# Varying a minibinder against aminodeoxychorismate/anthranilate synthase component II

The target is bacterial aminodeoxychorismate/anthranilate synthase component II.

Target sequence: MSSAKPRVVMADNRDSFTYNIVQLLAELGADITVLRSDRASADDVAAVEADLICISPGPGAPVSAGCSLDVIRELAGHTPIFGVCLGLQCIGEVFGGAIVRAPVPMHGKVSHINHEGAGCLAGLPDDFRAVRYHSLVIDYPNVPDELEVTATTDDSTLIMAARHRTLAIEGVQFHPLSIMSQHGAQLFRNVLENAAAVIKEPAT

Starting binder: MSETEKKFANFKRRAGELIARVRSLYLYYAKNGTTPEEKAKAERLKRRLENLEANFEKFSAEFEAQLAAEAAQ

Modelled complex:
Amino acid sequence: MSSAKPRVVMADNRDSFTYNIVQLLAELGADITVLRSDRASADDVAAVEADLICISPGPGAPVSAGCSLDVIRELAGHTPIFGVCLGLQCIGEVFGGAIVRAPVPMHGKVSHINHEGAGCLAGLPDDFRAVRYHSLVIDYPNVPDELEVTATTDDSTLIMAARHRTLAIEGVQFHPLSIMSQHGAQLFRNVLENAAAVIKEPAT
Amino acid sequence: MSETEKKFANFKRRAGELIARVRSLYLYYAKNGTTPEEKAKAERLKRRLENLEANFEKFSAEFEAQLAAEAAQ
């Protein structure tokens, strides 16, 4: 435990679950700075010089997510980025995806998440339960070429996770730290470990 | 290439890549799985592959119908 604490900046979209994410990251050993996305700029986020940028859940759509889109546009490729719920939708939007209404809006219902262990899902069971709180989703047939779909619902119809093919950018649609969600702590441990690997040992 | 043609080509690449990855994992566990957990994983991968293939056909038909409508103007 002699290594420096990972530094995380949270772009907060004013969602009640943001605090749960911050608390867990602190318990995992991170030093977190929280900036309100409606009060901060992408330059303010960059000035933190964090090892990881998180984009929180939030109400509404990517167009109303404060600085979240600018953060992704300006800092992609510079600092690892992880998005949750609205945050994943912001990633989809930046890379040219379509954000559409989900067929059935979810207000705290449990879904089965299927995946093959990519990215933040490494080592998690290939089918697990997670809570969803969203009326919008990245439209599956219109996922941008730059993004890889890394998880879906068990019927394979809805995107639940995606990552950029070459940049350290990833997100999940579900709420990993809701009380009925499984494996959220390990998911965020993977997020921190993956970010640390990019910053300290970049491919050369 | 039209916007719809570009989106369809992108969808085919993405869906094809995911299907191929899941198929490869399914075949690996179907051939090599010995524990109850590994056998159960093969069955889940089979179901997932079937769902992905069904969704691929559904969305491809939707793109093809859109392209036909655009050609008819």
């Amino acid at each position: 435990m002699s290594s420096a604490k990972p530094r995380v900046v949270m772009a907060d979209n004013r969602d009640s679950f943001t605090y749960n994410i911050v608390q867990l990251l602190a318990e995992l050993g991170a030093d977190i700075t929280v900036l309100r996305s409606d009060r901060a700029s992408a330059d303010d986020v960059a000035a933190v010089e964090a090892d990881l940028i998180c984009i929180s859940p939030g109400p509404g759509a990517p167009v109303s997510a404060g600085c979240s889109l600018d953060v992704i546009r300006e800092l992609a490729g510079h600092t690892p980025i992880f998005g949750v719920c609205l945050g994943l939708q912001c990633i989809g939007e930046v890379f040219g995806g379509a954000i559409v209404r989900a067929p059935v809006p979810m207000h705290g219902k449990v879904s089965h998440i299927n995946h093959e262990g990519a990215g933040c899902l490494a080592g998690l069971p290939d089918d697990f339960r997670a809570v969803r709180y969203h009326s919008l989703v990245i439209d599956y047939p219109n996922v941008p070429d730059e993004l890889e779909v890394t998880a879906t619902t068990d019927d394979s119809t809805l995107i639940m996770a995606a990552r950029h093919r070459t940049l350290a950018i990833e997100g999940v649609q579900f709420h990993p730290l809701s009380i009925m969600s499984q494996h959220g702590a390990q998911l965020f441990r993977n997020v921190l470990e993956n970010a640390a690997a990019v910053i300290k040992e970049p491919a050369t | 290439m039209s916007e719809t043609e570009k989106k369809f080509a992108n969808f085919k690449r993405r869906a094809g890549e995911l299907i191929a990855r899941v198929r490869s994992l399914y075949l690996y566990y179907a051939k090599n799985g010995t524990t109850p957990e590994e056998k159960a994983k093969a069955e889940r991968l089979k179901r997932r592959l079937e769902n992905l293939e069904a969704n691929f056909e559904k969305f491809s038909a939707e793109f093809e119908a859109q392209l036909a409508a655009e050609a008819a103007q």

None of these binders has been made or assayed; their structures and binding effects are computed predictions.

## The surface around target Glu116 and Asp145

The first step examines alanine in place of binder Arg48 and threonine in place of Asn51, both on helix 2. Arg48 forms a salt bridge with target Glu116, rests on Asn114 and hydrogen-bonds to Thr152 and Ser156. Asn51 bonds to the backbone of target Asp154 and lies against Asp155. Predicted binding is diminished, so the starting binder remains the working design.

The variant cannot be placed reliably on the target. Alanine has neither the reach nor the charge of arginine, which is a plausible cause, although the threonine may also contribute.

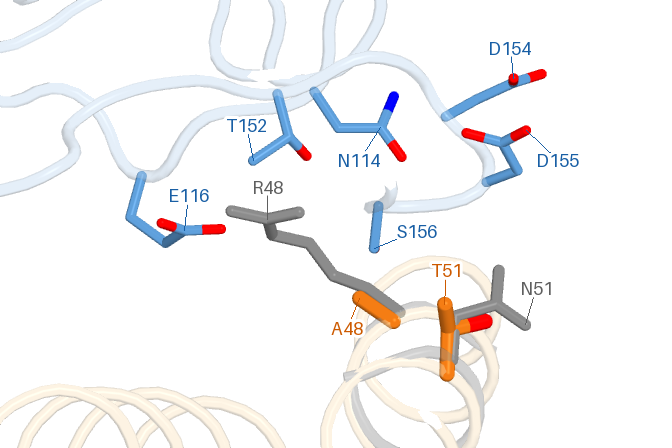
Alanine and threonine in place of Arg48 and Asn51, overlaid on the earlier pose near target Glu116, Thr152 and Asp154, with old side chains gray, new ones orange and target residues blue. Dashes in these pictures mark polar contacts in a single prediction; the description keeps to bonds found in a majority of the models.

The next step puts methionine in place of Asn10 and tyrosine in place of Leu18 on binder helix 1. Asn10 bonds to the backbone of target Val143 and touches Asp145, while Leu18 only grazes target Glu116 and Tyr140. The changes render the binder neither more nor less potent in predicted binding, and are not kept.

Met10 lies against target Pro144 and Asp145, and Tyr18 bonds to target Glu116 and touches Val149. These gains may simply offset the lost backbone bond.

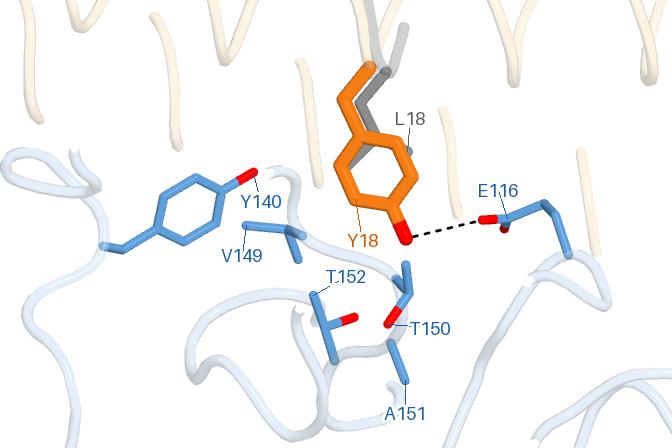
Tyrosine in place of Leu18, near target Glu116, Tyr140 and Val149.

Valine in place of binder Asn10 comes next, with leucine in place of Arg48. The asparagine bonds to the target backbone at Val143, and the arginine pairs with target Glu116. With these changes, the binder is predicted to underperform the working design by a wide margin.

No dependable bound structure emerges. Neither new side chain can hydrogen-bond. Since Asn10 has already been replaced without net cost, suspicion falls mainly on the leucine, a hydrocarbon facing a polar site.

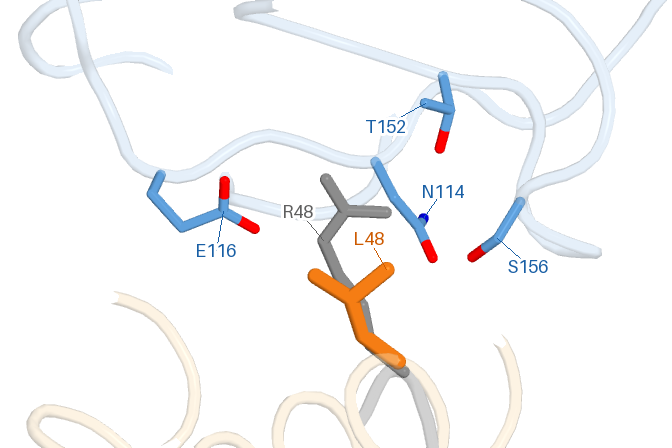
Leucine in place of Arg48, overlaid on the earlier pose beside target Asn114, Glu116, Thr152 and Ser156.

Tyrosine now stands in place of both Arg13 and Glu17 on binder helix 1, which form salt bridges with target Asp145 and Arg165, respectively. After these changes, the computed affinity is lower.

Where the variant sits is uncertain. Neutral rings probably substitute poorly for charges matched to an acid and a base on the target, though the step does not separate the two losses.

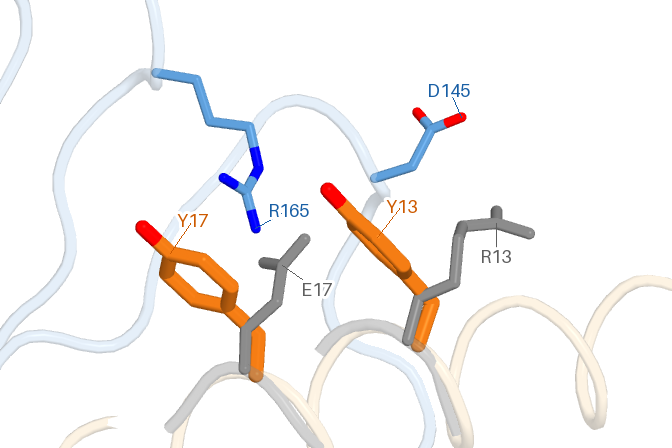
Tyrosines in place of Arg13 and Glu17, with target Asp145 and Arg165.

Further along helix 1, tyrosine is tried in place of binder Val22, which rests against target Glu116. Should this change be adopted, the target is expected to be held far more weakly.

The prediction settles on no trustworthy arrangement. A likely reading is that a space suited to valine cannot accommodate a large ring.

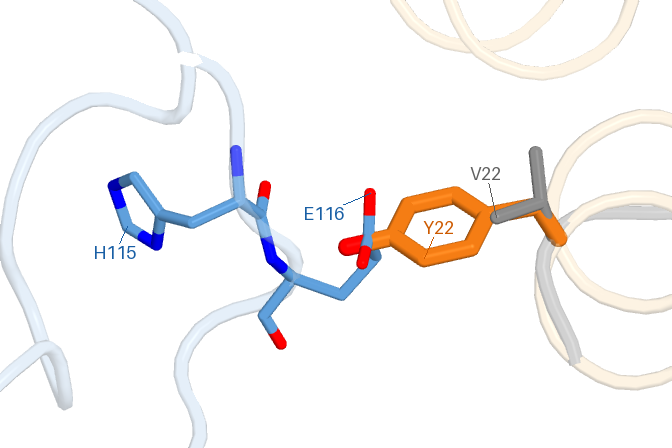
Tyrosine in place of Val22, overlaid on the earlier pose beside target His115 and Glu116.

## The flanks at target Asp126 and Pro141

On binder helix 2, asparagine goes in place of Arg44, which forms a salt bridge with target Asp126 and touches Asp127. Once this change is made, the binder is predicted to grip more loosely than the working design, which is still the starting sequence.

Asn44 scarcely reaches either aspartate. New polar contacts from binder Arg14 and Arg21 apparently fail to compensate, suggesting that this acidic patch favors a long, positive side chain.

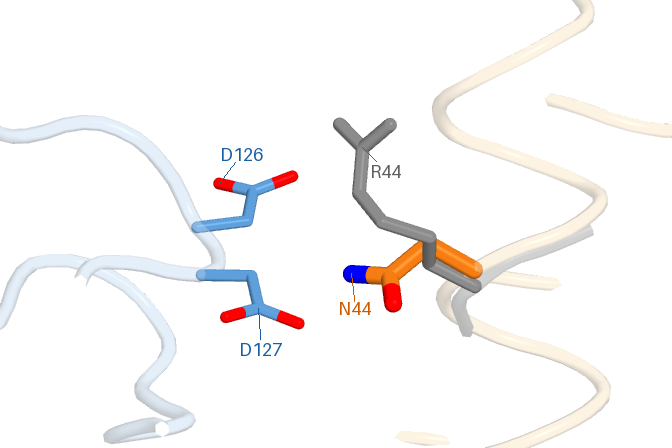
Asparagine in place of Arg44, with target Asp126 and Asp127.

Here arginine in place of binder Lys7 is examined, together with valine in place of Ala42. Lys7, on helix 1, brushes target Pro141 and Asn142, while Ala42, on helix 2, has no lasting target contact. Predicted binding is enhanced, and both changes enter the working design.

Arg7 brushes the same residues, and Val42 makes no lasting contact either. The contacts do not explain the gain or show which change supplies it.

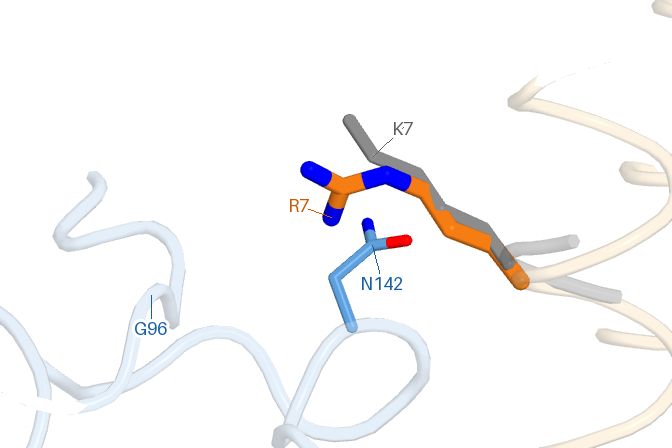
Arginine in place of Lys7, near target Gly96 and Asn142.

The following step puts lysine in place of Leu25 on binder helix 1 and tryptophan in place of Phe59 on helix 2. Leu25 leans on target Glu116, and Phe59 on target Tyr140 and Pro141. The pair renders the binder more potent in modelled binding, and both are carried forward.

Lys25 forms salt bridges with target Glu116 and Asp126, while Trp59 keeps the old ring's partners and adds target Thr157. Elsewhere, binder Arg7 gains bonds to the target backbone, and binder Glu17 and Arg21 lose salt bridges. Better charge matching, broader packing or both could account for the result.

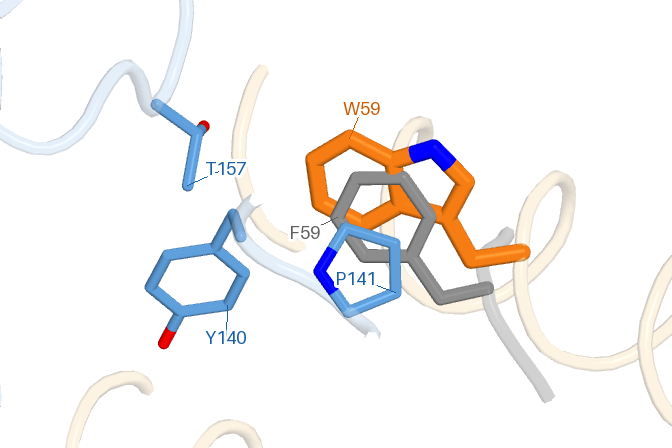
Tryptophan in place of Phe59, with target Tyr140, Pro141 and Thr157.

## The patch at target Tyr140 and Val143

Lysine in place of binder Arg14 is combined with asparagine in place of Arg48. Arg14, on helix 1, bonds to the backbone of target Tyr140 and lies across Tyr140, Val143 and Val149. Arg48 at this stage bonds to target Thr152 and touches Asn114 and Asp154. With both changes present, the binder is predicted to fall far short of the working design.

Lys14 bonds instead to the target backbone at Asp145 and Leu147, and Asn48 to the backbone at Thr153. Binder Arg7 also loses its backbone bonds. The result fits the earlier losses on replacing Arg48, although each involves a second change.

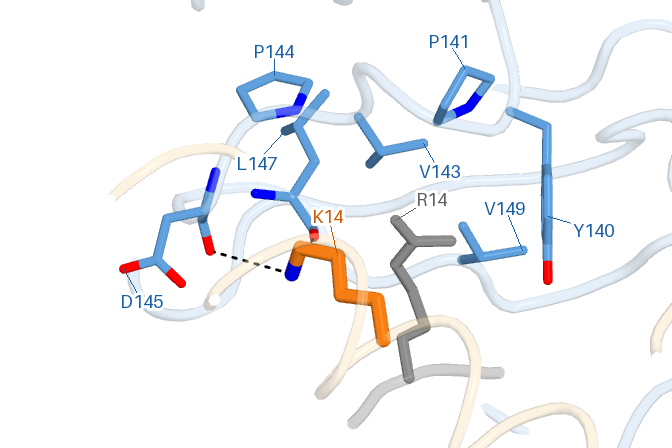
Lysine in place of Arg14, among target Tyr140, Val143, Asp145 and Leu147.

Tyrosine in place of the same Arg14 is then paired with glutamine in place of Leu52, a helix 2 residue touching target Thr157. After these changes, the predicted affinity is lower.

Tyr14 hydrogen-bonds along the target backbone from Tyr140 to Val143, while Gln52 merely skims target Ser156. Added hydrogen bonds thus do not ensure a gain. The cost may lie in the ring's bulk, the lost leucine packing or both.

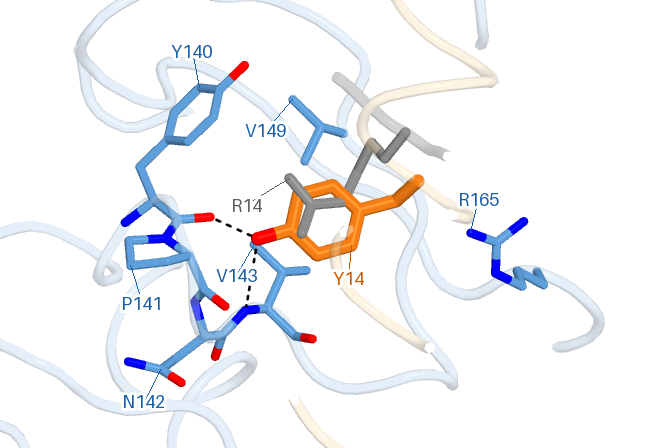
Tyrosine in place of Arg14, with target Tyr140, Pro141, Asn142 and Val143.

Isoleucine is tried alone in place of binder Arg14, whose partners remain target Tyr140, Val143 and Val149. Should it be adopted, the target is expected to be held more tightly, and so it joins the working design.

Ile14 nestles against target Tyr140 and Val143, and the binder shifts. Its Arg7 trades backbone bonds for a salt bridge with target Asp139, and its Asn10 bonds to the backbone of target Pro141. A compact hydrocarbon probably suits this largely nonpolar patch, and it removes a positive charge from the vicinity of target Arg165.

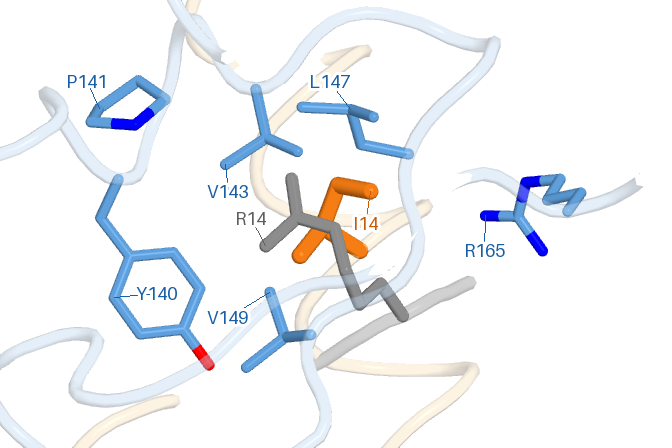
Isoleucine in place of Arg14, near target Tyr140, Val143, Val149 and Arg165.

Phenylalanine follows in place of the new Ile14, which touches target Tyr140 and Val143. Once this change is made, the modelled grip is looser than that of the working design, and isoleucine stays.

Phe14 keeps both partners and reaches target Val149, but the contacts just gained by binder Arg7 and Asn10 disappear. Shape seems to matter as well as hydrophobicity, with the larger ring perhaps preventing its neighbors from seating.

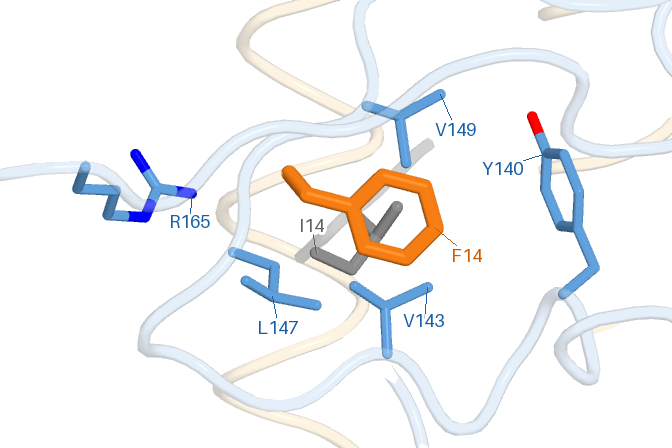
Phenylalanine in place of Ile14, with target Tyr140, Val143 and Val149.

## Around the patch: target Arg165, Asp126 and Pro141

Here the step examines glycine in place of binder Glu17 and valine in place of Arg44. Glu17 again pairs with target Arg165, though it also lies near the like-charged Glu148, and Arg44 pairs with target Asp126. Predicted binding is greatly diminished.

Gly17 makes no persistent contact. Val44 touches target Asp126 without pairing with its charge, a role that binder Lys41 takes up. The loss of the original salt bridges probably matters, and glycine may also destabilize the helix.

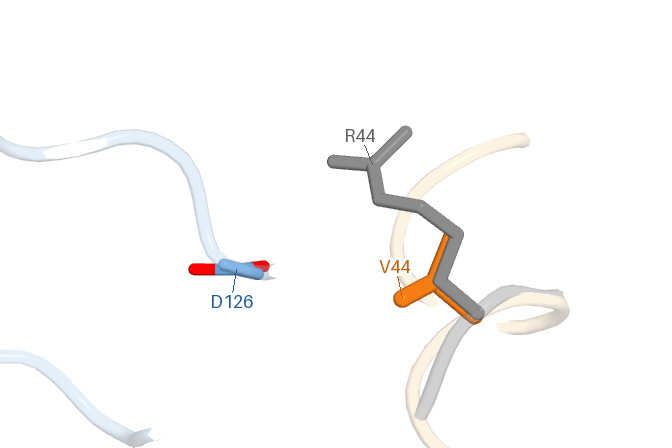
Valine in place of Arg44, beside target Asp126.

Glutamine in place of binder Glu17, the partner of target Arg165, is next combined with asparagine in place of Leu18. The leucine lightly touches target Glu116, Tyr140, Val149 and Thr152. These changes render the binder far less potent in predicted binding.

No reliable complex is obtained. Glutamine keeps the size of glutamate but cannot form its salt bridge, while asparagine puts a polar group beside a partly nonpolar surface and favors helices less than leucine does. Either could be responsible.

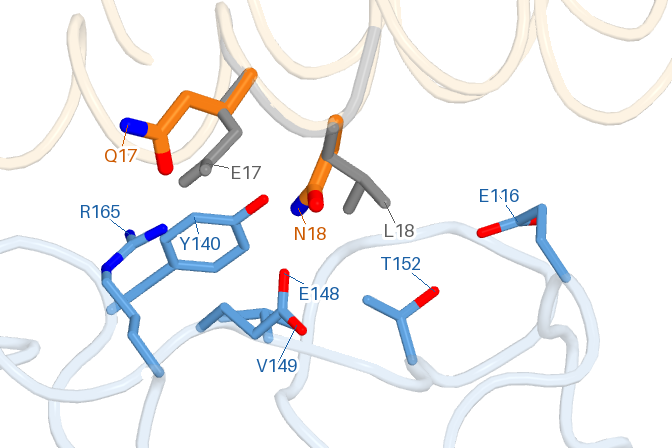
Glutamine and asparagine in place of Glu17 and Leu18, overlaid on the earlier pose near target Tyr140, Glu148, Val149 and Arg165.

Leucine goes in place of binder Trp59, which now rests only on target Pro141. With this change, the binder is predicted to roughly match the working design, and tryptophan is retained.

Leu59 has no sustained target contact, so the ring's packing seems to contribute little in this pose. That does not settle its role when first introduced, because the binder has since shifted.

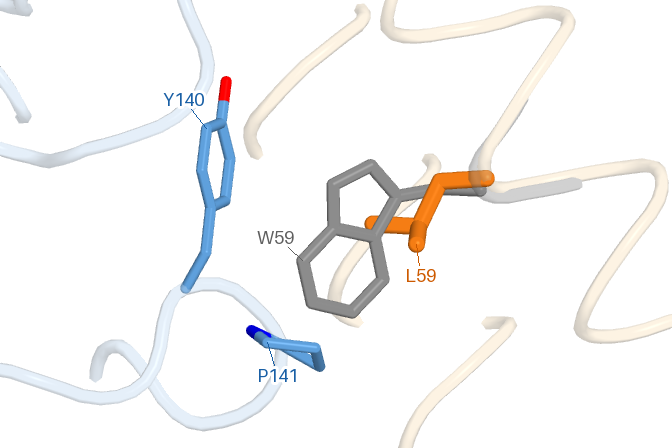
Leucine in place of Trp59, near target Tyr140 and Pro141.

## The interface as a whole

The best design has arginine in place of Lys7, isoleucine in place of Arg14, lysine in place of Leu25, valine in place of Ala42 and tryptophan in place of Phe59. It is predicted to bind far better than the start, and its interface is modelled with confidence.

Final binder: MSETEKRFANFKRIAGELIARVRSKYLYYAKNGTTPEEKAKVERLKRRLENLEANFEKWSAEFEAQLAAEAAQ

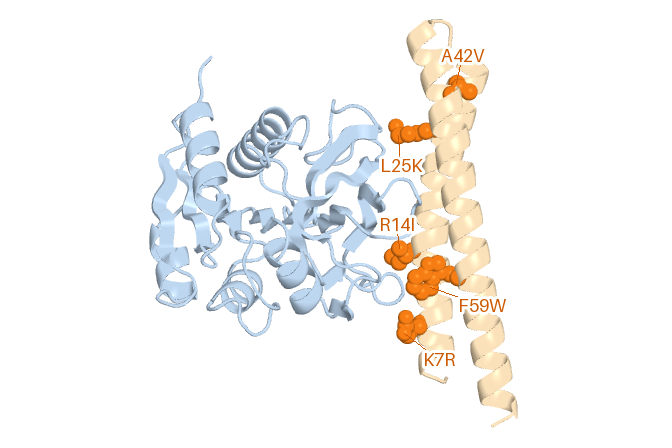
The final complex, with the target pale blue, the binder pale orange and side chains that differ from the start as orange spheres.

The predictions favor a binder that covers target Tyr140, Pro141 and Val143 with nonpolar side chains, here binder Phe11, Ile14, Ala15, Trp59 and Phe63. The clearest preference is at position 14, where compact, branched isoleucine surpasses both arginine and phenylalanine. Position 59 accepts leucine about as well as tryptophan.

Around this patch, they favor matched charges. A long cation at binder position 44, facing target Asp126, has the support of a single change. Paired changes argue for keeping binder Arg48 at target Glu116 and Thr152, binder Glu17 at target Arg165 and, less firmly, binder Arg13 at target Asp145. Binder Arg7 and Lys25 each belong to a favorable pair, and binder Asn51, Leu52 and Asn55 line the target loop from Asp154 to Thr157, though their separate contributions are unknown.

The predictions disfavor aromatic rings at binder positions 14 and 22, short neutral residues at 44 and 48, and combinations that remove the negative charge at 17.